User: The target is a putative U6 snRNA-associated Sm-like protein from Hamiltosporidium: MYPLTLIRISKGKNIEVELKNNDIYEGQLIECDLLMNMHLSTVVVKSLSKDPYFLEDCFLKGSVIKFVKLKENAMNKQEILEKRSQKNKVK

The starting antibody Fv is: VH: EVKLVESGGGLVKPGGSLKLSCAASGFTLSSYSMSWVRQTADKRLEWVASIFINGATKYSGSVKGRFTISRDIARNILYLQMSSLRSEDTAMYYCARADKYTRALEYWGQGTLVTVSA VL: DVVVTQTPLSLPVSLGDQASISCRSSQSLLLPFGLIRLEWYLQKPGQSPKLLIYKASDRASGVPDRFSGSGSGTDFTLKISRVEAEDLGVYYCFQTYQTPYTFGGGTKLEIK

This is the structural model for those sequences.
């Protein structure tokens, strides 16, 4: 599980959220609060037992979330760190 | 500088096909949801199709089954493949980039004209 | 489907007048945490549409503060406090709450 700060910096990016019921929600992270409650946008829901389906907006309680996978985490680790550093500088 | 340039419009007969392109620069196409919006001669605007960051696609009822939105990430080009064209499809076709958070269409191209006429 | 209905269809004004344009949605466009999936666009003659207002009330970059938007879930208003010549054109509201996304029919702002 990533630190909450790293998840929150991924706002606007495509992420994958696995719920405790094993359903997988793949969509754009719009907001994540300090309790890990999430707003995802344009979500494809994948289940073991049925066809994927689409949700325009999805609001997940932190308590139902098992895992968060940042799809670009390995490839974008350096970019994330650079954005945090640049964001702290005053212009 | 964000820039969107549509091309591929023209005159086509009913039942024909046409592929529109939207060349994107100043941003990575895979990082944003993209839409096609068309405008008919009476100035009405109609959302046509969107492709979202995760690759999911959605279409207006009037074009579903006939049009396909797609993208070439490597070349940074958005496409609209149009088939079984009708006179009602005559319009100026715009591509637009949606804001990551609000879905608002922040950037629009200049449009490309499609005329479907016998 | 979500339908947005725009009134008036034509709005003749004198320069310096206040203008008010209405957009009514067939269902609430409000989401949790204050997000509203309603935008306003202006298309000037010979140009592509341009974003004016998003989230019902927030001005896009470069949009003058004489433009203001408001809304209460289904009823939305765009106001122009003092119309200038550069404001003339066709105004559209647009909902992105649910696909198919839909535009209002447009309001042509023109000189009396």
């Amino acid at each position: 599980m990533y630190p909450l700060t790293l998840i929150r910096i991924s706002k606007g990016k495509n992420i994958e959220v696995e719920l405790k019921n094993n359903d997988i929600y793949e969509g754009q992270l719009i907001e994540c609060d300090l309790l890990m409650n999430m707003h995802l946008s344009t979500v494809v829901v994948k289940s073991l037992s049925k066809d994927p389906y689409f949700l325009e907006d999805c609001f997940l309680k932190g308590s139902v979330i098992k895992f968060v996978k940042l799809k670009e985490n390995a490839m974008n680790k350096q970019e994330i760190l650079e954005k945090r550093s640049q964001k702290n500088k005053v212009k | 500088e964000v820039k969107l340039v549509e091309s591929g419009g023209g005159l086509v007969k009913p039942g024909g096909s046409l592929k529109l392109s939207c060349a994107a620069s100043g941003f990575t196409l895979s990082s944003y949801s993209m839409s096609w919006v068309r405008q008919t001669a009476d100035k009405r605007l109609e959302w046509v199709a969107s492709i979202f960051i995760n690759g999911a696609t959605k279409y207006s009822g009037s074009v579903k089954g006939r049009f396909t939105i797609s993208r070439d990430i490597a070349r940074n080009i958005l496409y609209l493949q149009m088939s079984s064209l009708r006179s009602e499809d005559t319009a100026m076709y715009y591509c637009a980039r949606a804001d990551k958070y609000t879905r608002a269409l922040e950037y629009w191209g200049q449009g490309t004209l499609v005329t479907v006429s016998a | 489907d979500v339908v947005v209905t725009q009134t008036p269809l034509s709005l003749p004004v004198s320069l310096g007048d206040q203008a008010s344009i209405s957009c009514r949605s067939s269902q609430s466009l409000l989401l949790p945490f204050g997000l509203i999936r309603l935008e306003w666009y202006l298309q000037k003659p010979g140009q592509s549409p341009k974003l004016l207002i998003y989230k019902a009330s927030d001005r896009a970059s470069g949009v003058p503060d004489r433009f203001s938007g408001s809304g209460s879930g289904t009823d939305f208003t765009l106001k122009i406090s003092r119309v200038e010549a550069e404001d003339l054109g066709v105004y559209y509201c647009f909902q992105t709450y649910q696909t198919p996304y839909t535009f209002g029919g447009g309001t042509k702002l023109e000189i009396k």

Where do they meet?

Model: Mostly along the target's strands. Numbering each chain sequentially, the heavy-chain loops cover target G12, N14, Q28, T42 and F54, the light chain reaches target F59, and both meet the acidic target pair E56 and D57. All structures and binding changes here are computed, not measured.

User: How does heavy-chain S33A/K100Y affect recognition?

Model: Heavy-chain S33 grazes target Q28, while K100 rests on target G12 and hydrogen-bonds to Q28 through its backbone. Predicted recognition improves, making this design the baseline. The alanine makes no steady contact, but the tyrosine lies against target K11, G12 and I30, suggesting that a broad ring covers this patch better.

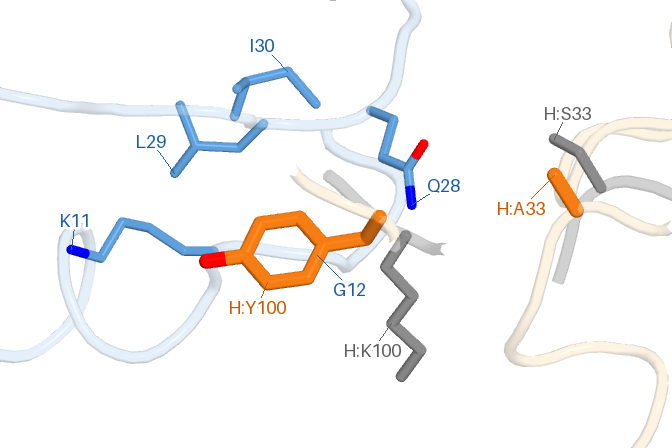
Heavy-chain S33A/K100Y near target K11, G12 and I30, with old side chains gray, new ones orange and target residues blue. Dashes in these pictures mark polar contacts in a single prediction; the text goes by what most predictions agree on, which may be fewer bonds.

User: If the baseline acquires heavy-chain Y100K/R103K, which way does binding move?

Model: The tyrosine covers that patch, and the arginine hydrogen-bonds to target Q28. Predicted binding drops sharply. The pose shifts, and although heavy-chain K103 forms salt bridges with target E56 and D57, K100 only skims the surface. Charge pairing apparently cannot make up for the lost packing.

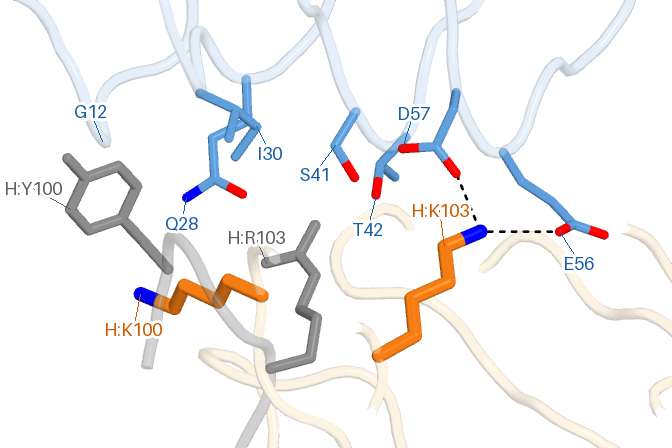
Heavy-chain Y100K/R103K near target Q28, I30, E56 and D57.

User: Evaluate heavy-chain N54P with light-chain R37K/Y97M.

Model: Heavy-chain N54 hydrogen-bonds to target T42's backbone; light-chain R37 pairs with target D57, and Y97 brushes the acidic pair. This design is predicted to underperform badly. In a shifted pose, proline touches target T42, V44 and F54 but cannot donate a hydrogen bond, and the shorter lysine scarcely reaches D57. Either loss could matter.

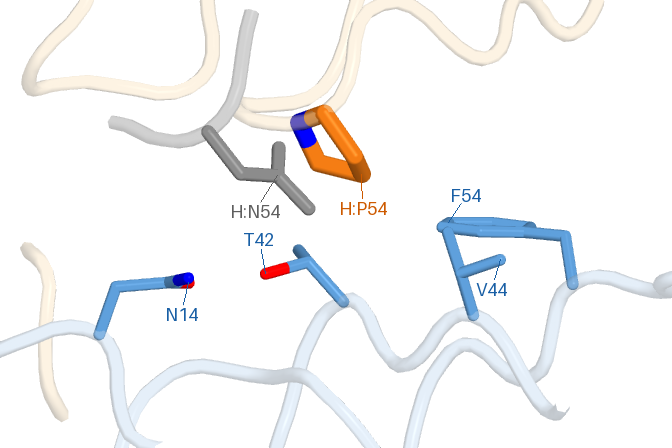
Heavy-chain N54P near target T42, V44 and F54.

User: Does heavy-chain N54H/Y100G enhance binding?

Model: The asparagine bonds to target T42, and the tyrosine covers target K11, G12 and I30. No, modelled binding weakens. Histidine keeps the backbone bond and meets target E26, so the likelier cause is glycine, which has no side chain to cover the patch.

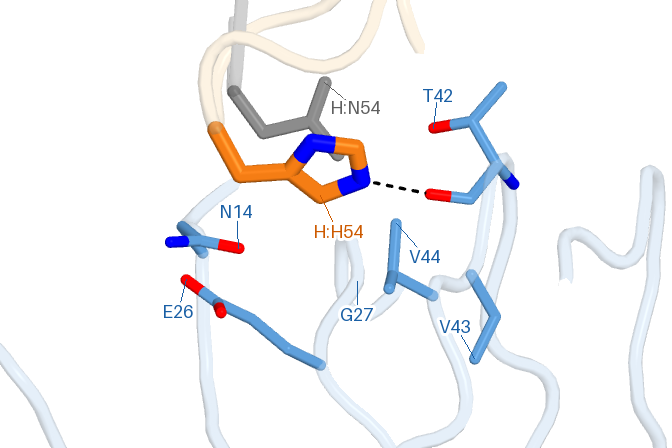
Heavy-chain N54H near target E26 and T42.

User: How does heavy-chain Y100G/Y101D/R103Y compare with the baseline in affinity?

Model: Both tyrosines touch target I30, and the arginine bonds to target Q28. Predicted affinity falls far short. The new heavy-chain Y103 hydrogen-bonds to target Q28 and T42, and glycine's backbone bonds to Q28, but aspartate hardly reaches I30. Stripping both rings from that hydrophobic residue probably contributes.

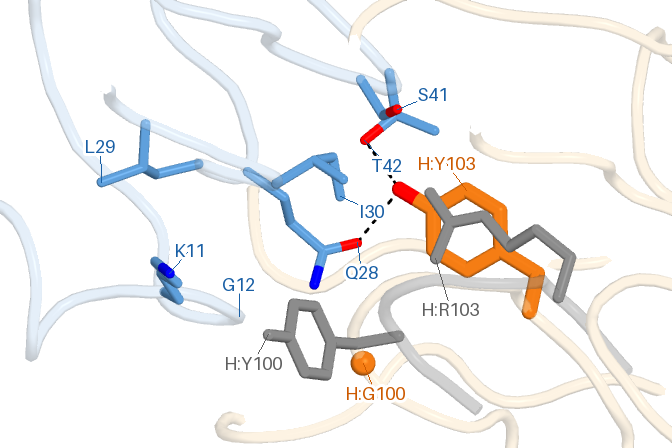
Heavy-chain Y100G/R103Y near target Q28, I30 and T42.

User: Should heavy-chain I53L/K58R with light-chain P32D go into affinity maturation?

Model: The isoleucine touches target K13, N14 and Q28, the lysine target F54, and the proline target H39 and F59. Yes, predicted binding rises, and this becomes the baseline. Leucine and arginine keep the same partners, while aspartate keeps F59. Heavy-chain F52 regains contact with target F54, and heavy-chain N54 bonds to target E26's backbone, so their loop may sit better.

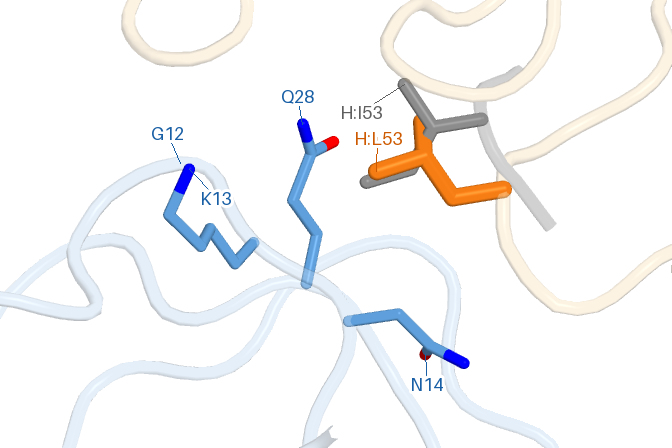
Heavy-chain I53L near target K13, N14 and Q28.

User: What does heavy-chain F52M with light-chain Q98N do to recognition?

Model: The phenylalanine rests on target T42 and F54; the glutamine grazes target E56. Predicted recognition suffers greatly. No reliable pose emerges, so a need for the aromatic ring is only a guess.

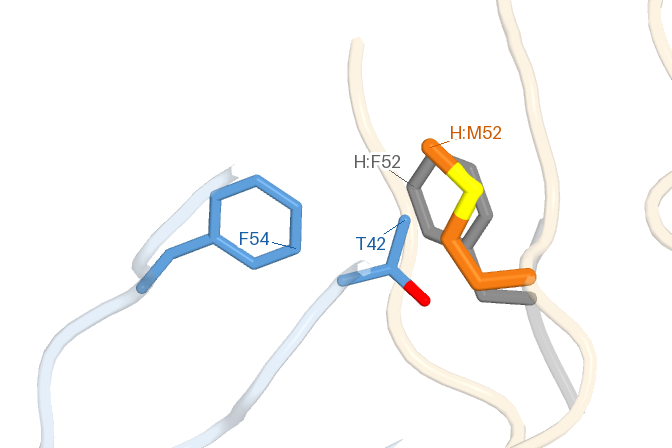
Heavy-chain F52M overlaid on the earlier pose, near target T42 and F54.

User: Which way would light-chain L31Q/L35Y move binding?

Model: Light-chain L31 lies against target D57, and L35 just reaches target H39. Steeply downward, by prediction. Glutamine hydrogen-bonds to D57 and tyrosine touches target I30, H39 and V90, but the pose shifts. These added contacts do not explain the drop.

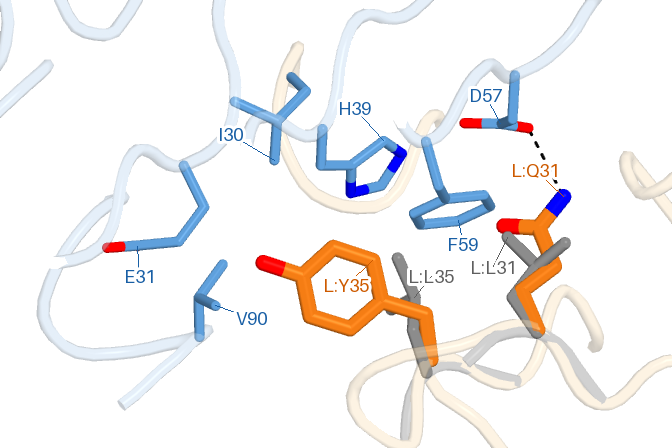
Light-chain L31Q/L35Y near target H39, D57 and V90, with the old binder overlaid on the new pose.

User: Evaluate heavy-chain Y100K with light-chain T99S.

Model: The tyrosine covers target K11, G12, Q28 and I30; the threonine touches and hydrogen-bonds to target E56. This design is expected to underperform. Lysine contacts only G12 and Q28, while serine keeps the hydrogen bonds but loses the packing. Reduced surface coverage plausibly accounts for it.

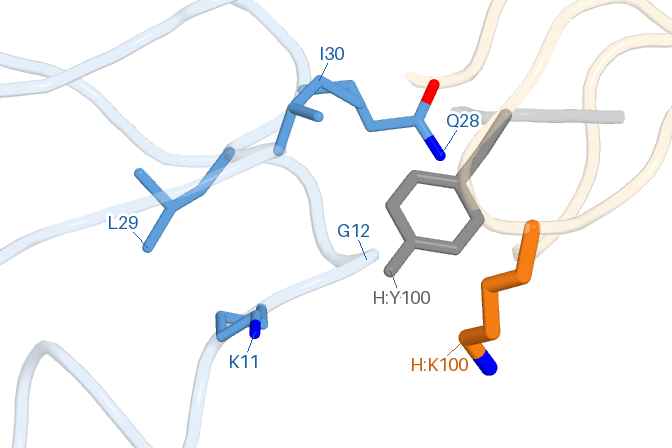
Heavy-chain Y100K near target K11, G12, Q28 and I30.

User: Does heavy-chain N54Q/R103H enhance binding?

Model: The asparagine bonds to the backbones of target E26 and T42. The arginine now bonds to target S41 and E56's backbone, and forms salt bridges with E56 and D57. No, computed binding is much weaker. Glutamine loses the E26 bond, and histidine retains only S41, probably being too short and too weakly charged for the acidic pair.

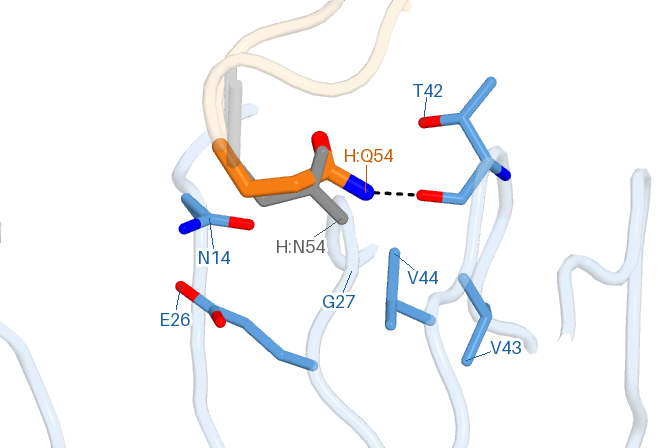
Heavy-chain N54Q near target E26 and T42.

User: How does light-chain D32K/L35F compare in affinity?

Model: The aspartate touches target F59, and the leucine skims target H39. Predicted affinity beats the baseline, so both replacements carry forward. Lysine keeps the F59 contact, light-chain L31 joins it, and phenylalanine settles against H39. The ring may fill space that leucine leaves open, though the charge reversal could also contribute.

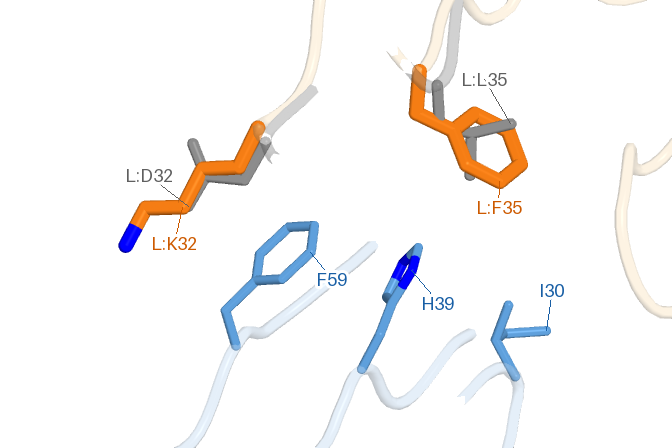
Light-chain D32K/L35F near target H39 and F59, with the old binder overlaid on the new pose.

User: Should heavy-chain L53T/N54G/R103F go into maturation?

Model: The leucine touches target K13, N14 and Q28, the asparagine target E26 and T42, and the arginine target S41 and the acidic pair. No, it is predicted to undermine binding severely. There is no dependable pose to interpret, though neither glycine nor phenylalanine can supply the former side-chain hydrogen bonds.

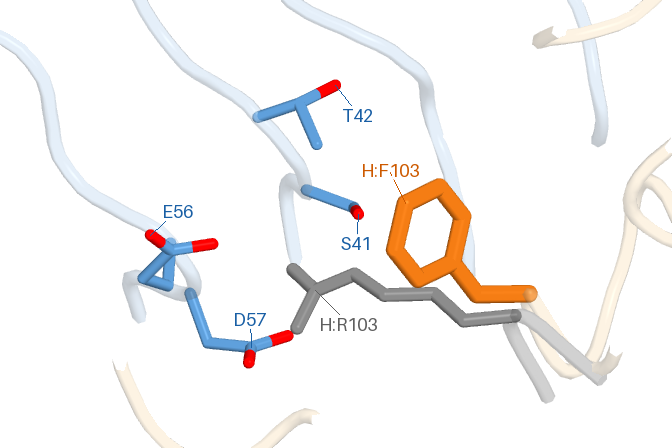
Heavy-chain R103F overlaid on the earlier pose, near target S41, E56 and D57.

User: How does heavy-chain N54K with light-chain Y97L affect recognition?

Model: The asparagine holds the target backbone at E26 and T42; the tyrosine brushes the acidic pair. Modelled recognition suffers heavily. Lysine lies against target N14 and E26 without those bonds, and heavy-chain R103 loses its salt bridge to target E56. Precise hydrogen bonding seems more useful here than a positive charge near E26.

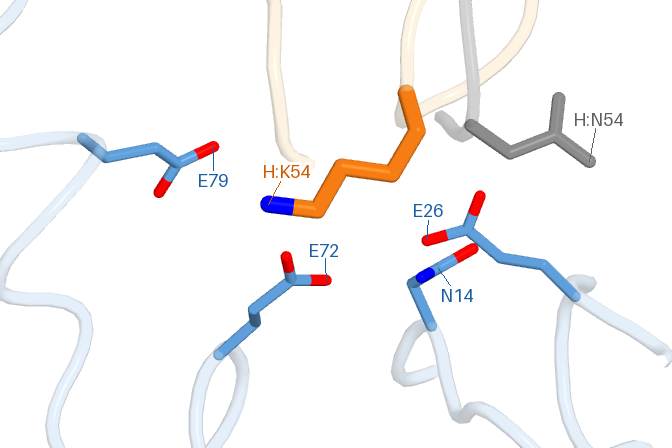
Heavy-chain N54K near target N14 and E26, with the old binder overlaid on the new pose.

User: Where would heavy-chain S30T/S31G take binding?

Model: Heavy-chain S30 has no lasting contact, and S31 grazes target G12 and Q28. Predicted binding stays about flat, and the baseline stands. The replacements are equally peripheral, which probably explains it.

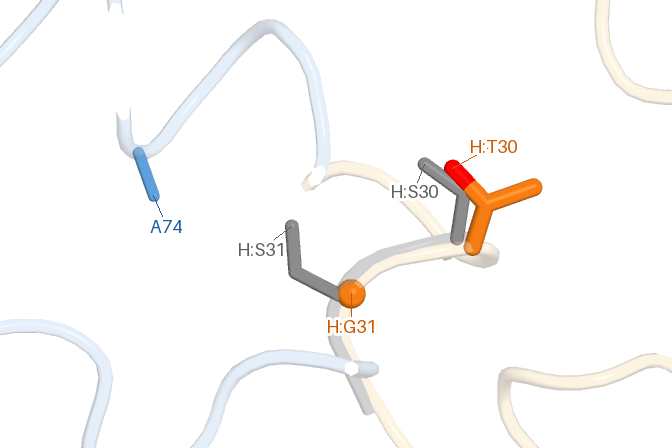
Heavy-chain S30T/S31G with target A74.

User: Evaluate heavy-chain A56Y with light-chain K32M.

Model: The alanine touches target F54, and the lysine target F59. This design is predicted to fall far below the baseline. Both contacts persist and tyrosine adds target V44, but target E56 loses interactions with heavy-chain R103 and light-chain T99 and Y101. The extra bulk may disturb that network.

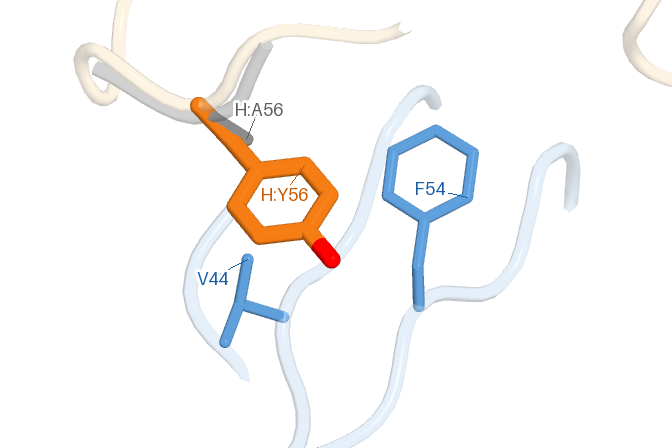
Heavy-chain A56Y near target V44 and F54.

User: Which design is best overall?

Model: The one with heavy-chain S33A/I53L/K58R/K100Y and light-chain P32K/L35F. It has a confidently modelled interface and is predicted to bind far better than the start: VH: EVKLVESGGGLVKPGGSLKLSCAASGFTLSSYAMSWVRQTADKRLEWVASIFLNGATRYSGSVKGRFTISRDIARNILYLQMSSLRSEDTAMYYCARADYYTRALEYWGQGTLVTVSA VL: DVVVTQTPLSLPVSLGDQASISCRSSQSLLLKFGFIRLEWYLQKPGQSPKLLIYKASDRASGVPDRFSGSGSGTDFTLKISRVEAEDLGVYYCFQTYQTPYTFGGGTKLEIK

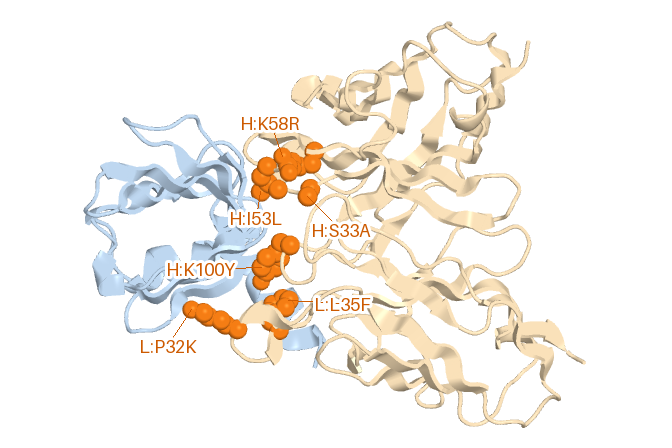
The final complex, with the target pale blue, the binder pale orange and side chains that differ from the start as orange spheres.

User: What does this target want from a binder?

Model: Replacements always come in groups here, so individual roles are inferred. The predictions favor surrounding target E56 and D57 with arginines at heavy-chain 103 and light-chain 37, plus hydrogen bonds from light-chain T99 and Y101. They also favor heavy-chain N54's short amide against the target backbone.

Around those polar contacts, they favor rings: heavy-chain Y100 and Y101 by target I30, heavy-chain F52 by target T42 and F54, and light-chain F33 and F35 by target F59 and H39, respectively. Leucines at heavy-chain 53 and light-chain 31 add packing.

They argue against replacing heavy-chain N54 or R103, removing those rings, or adding bulk that gains contacts while shifting the pose or loosening the hold on target E56.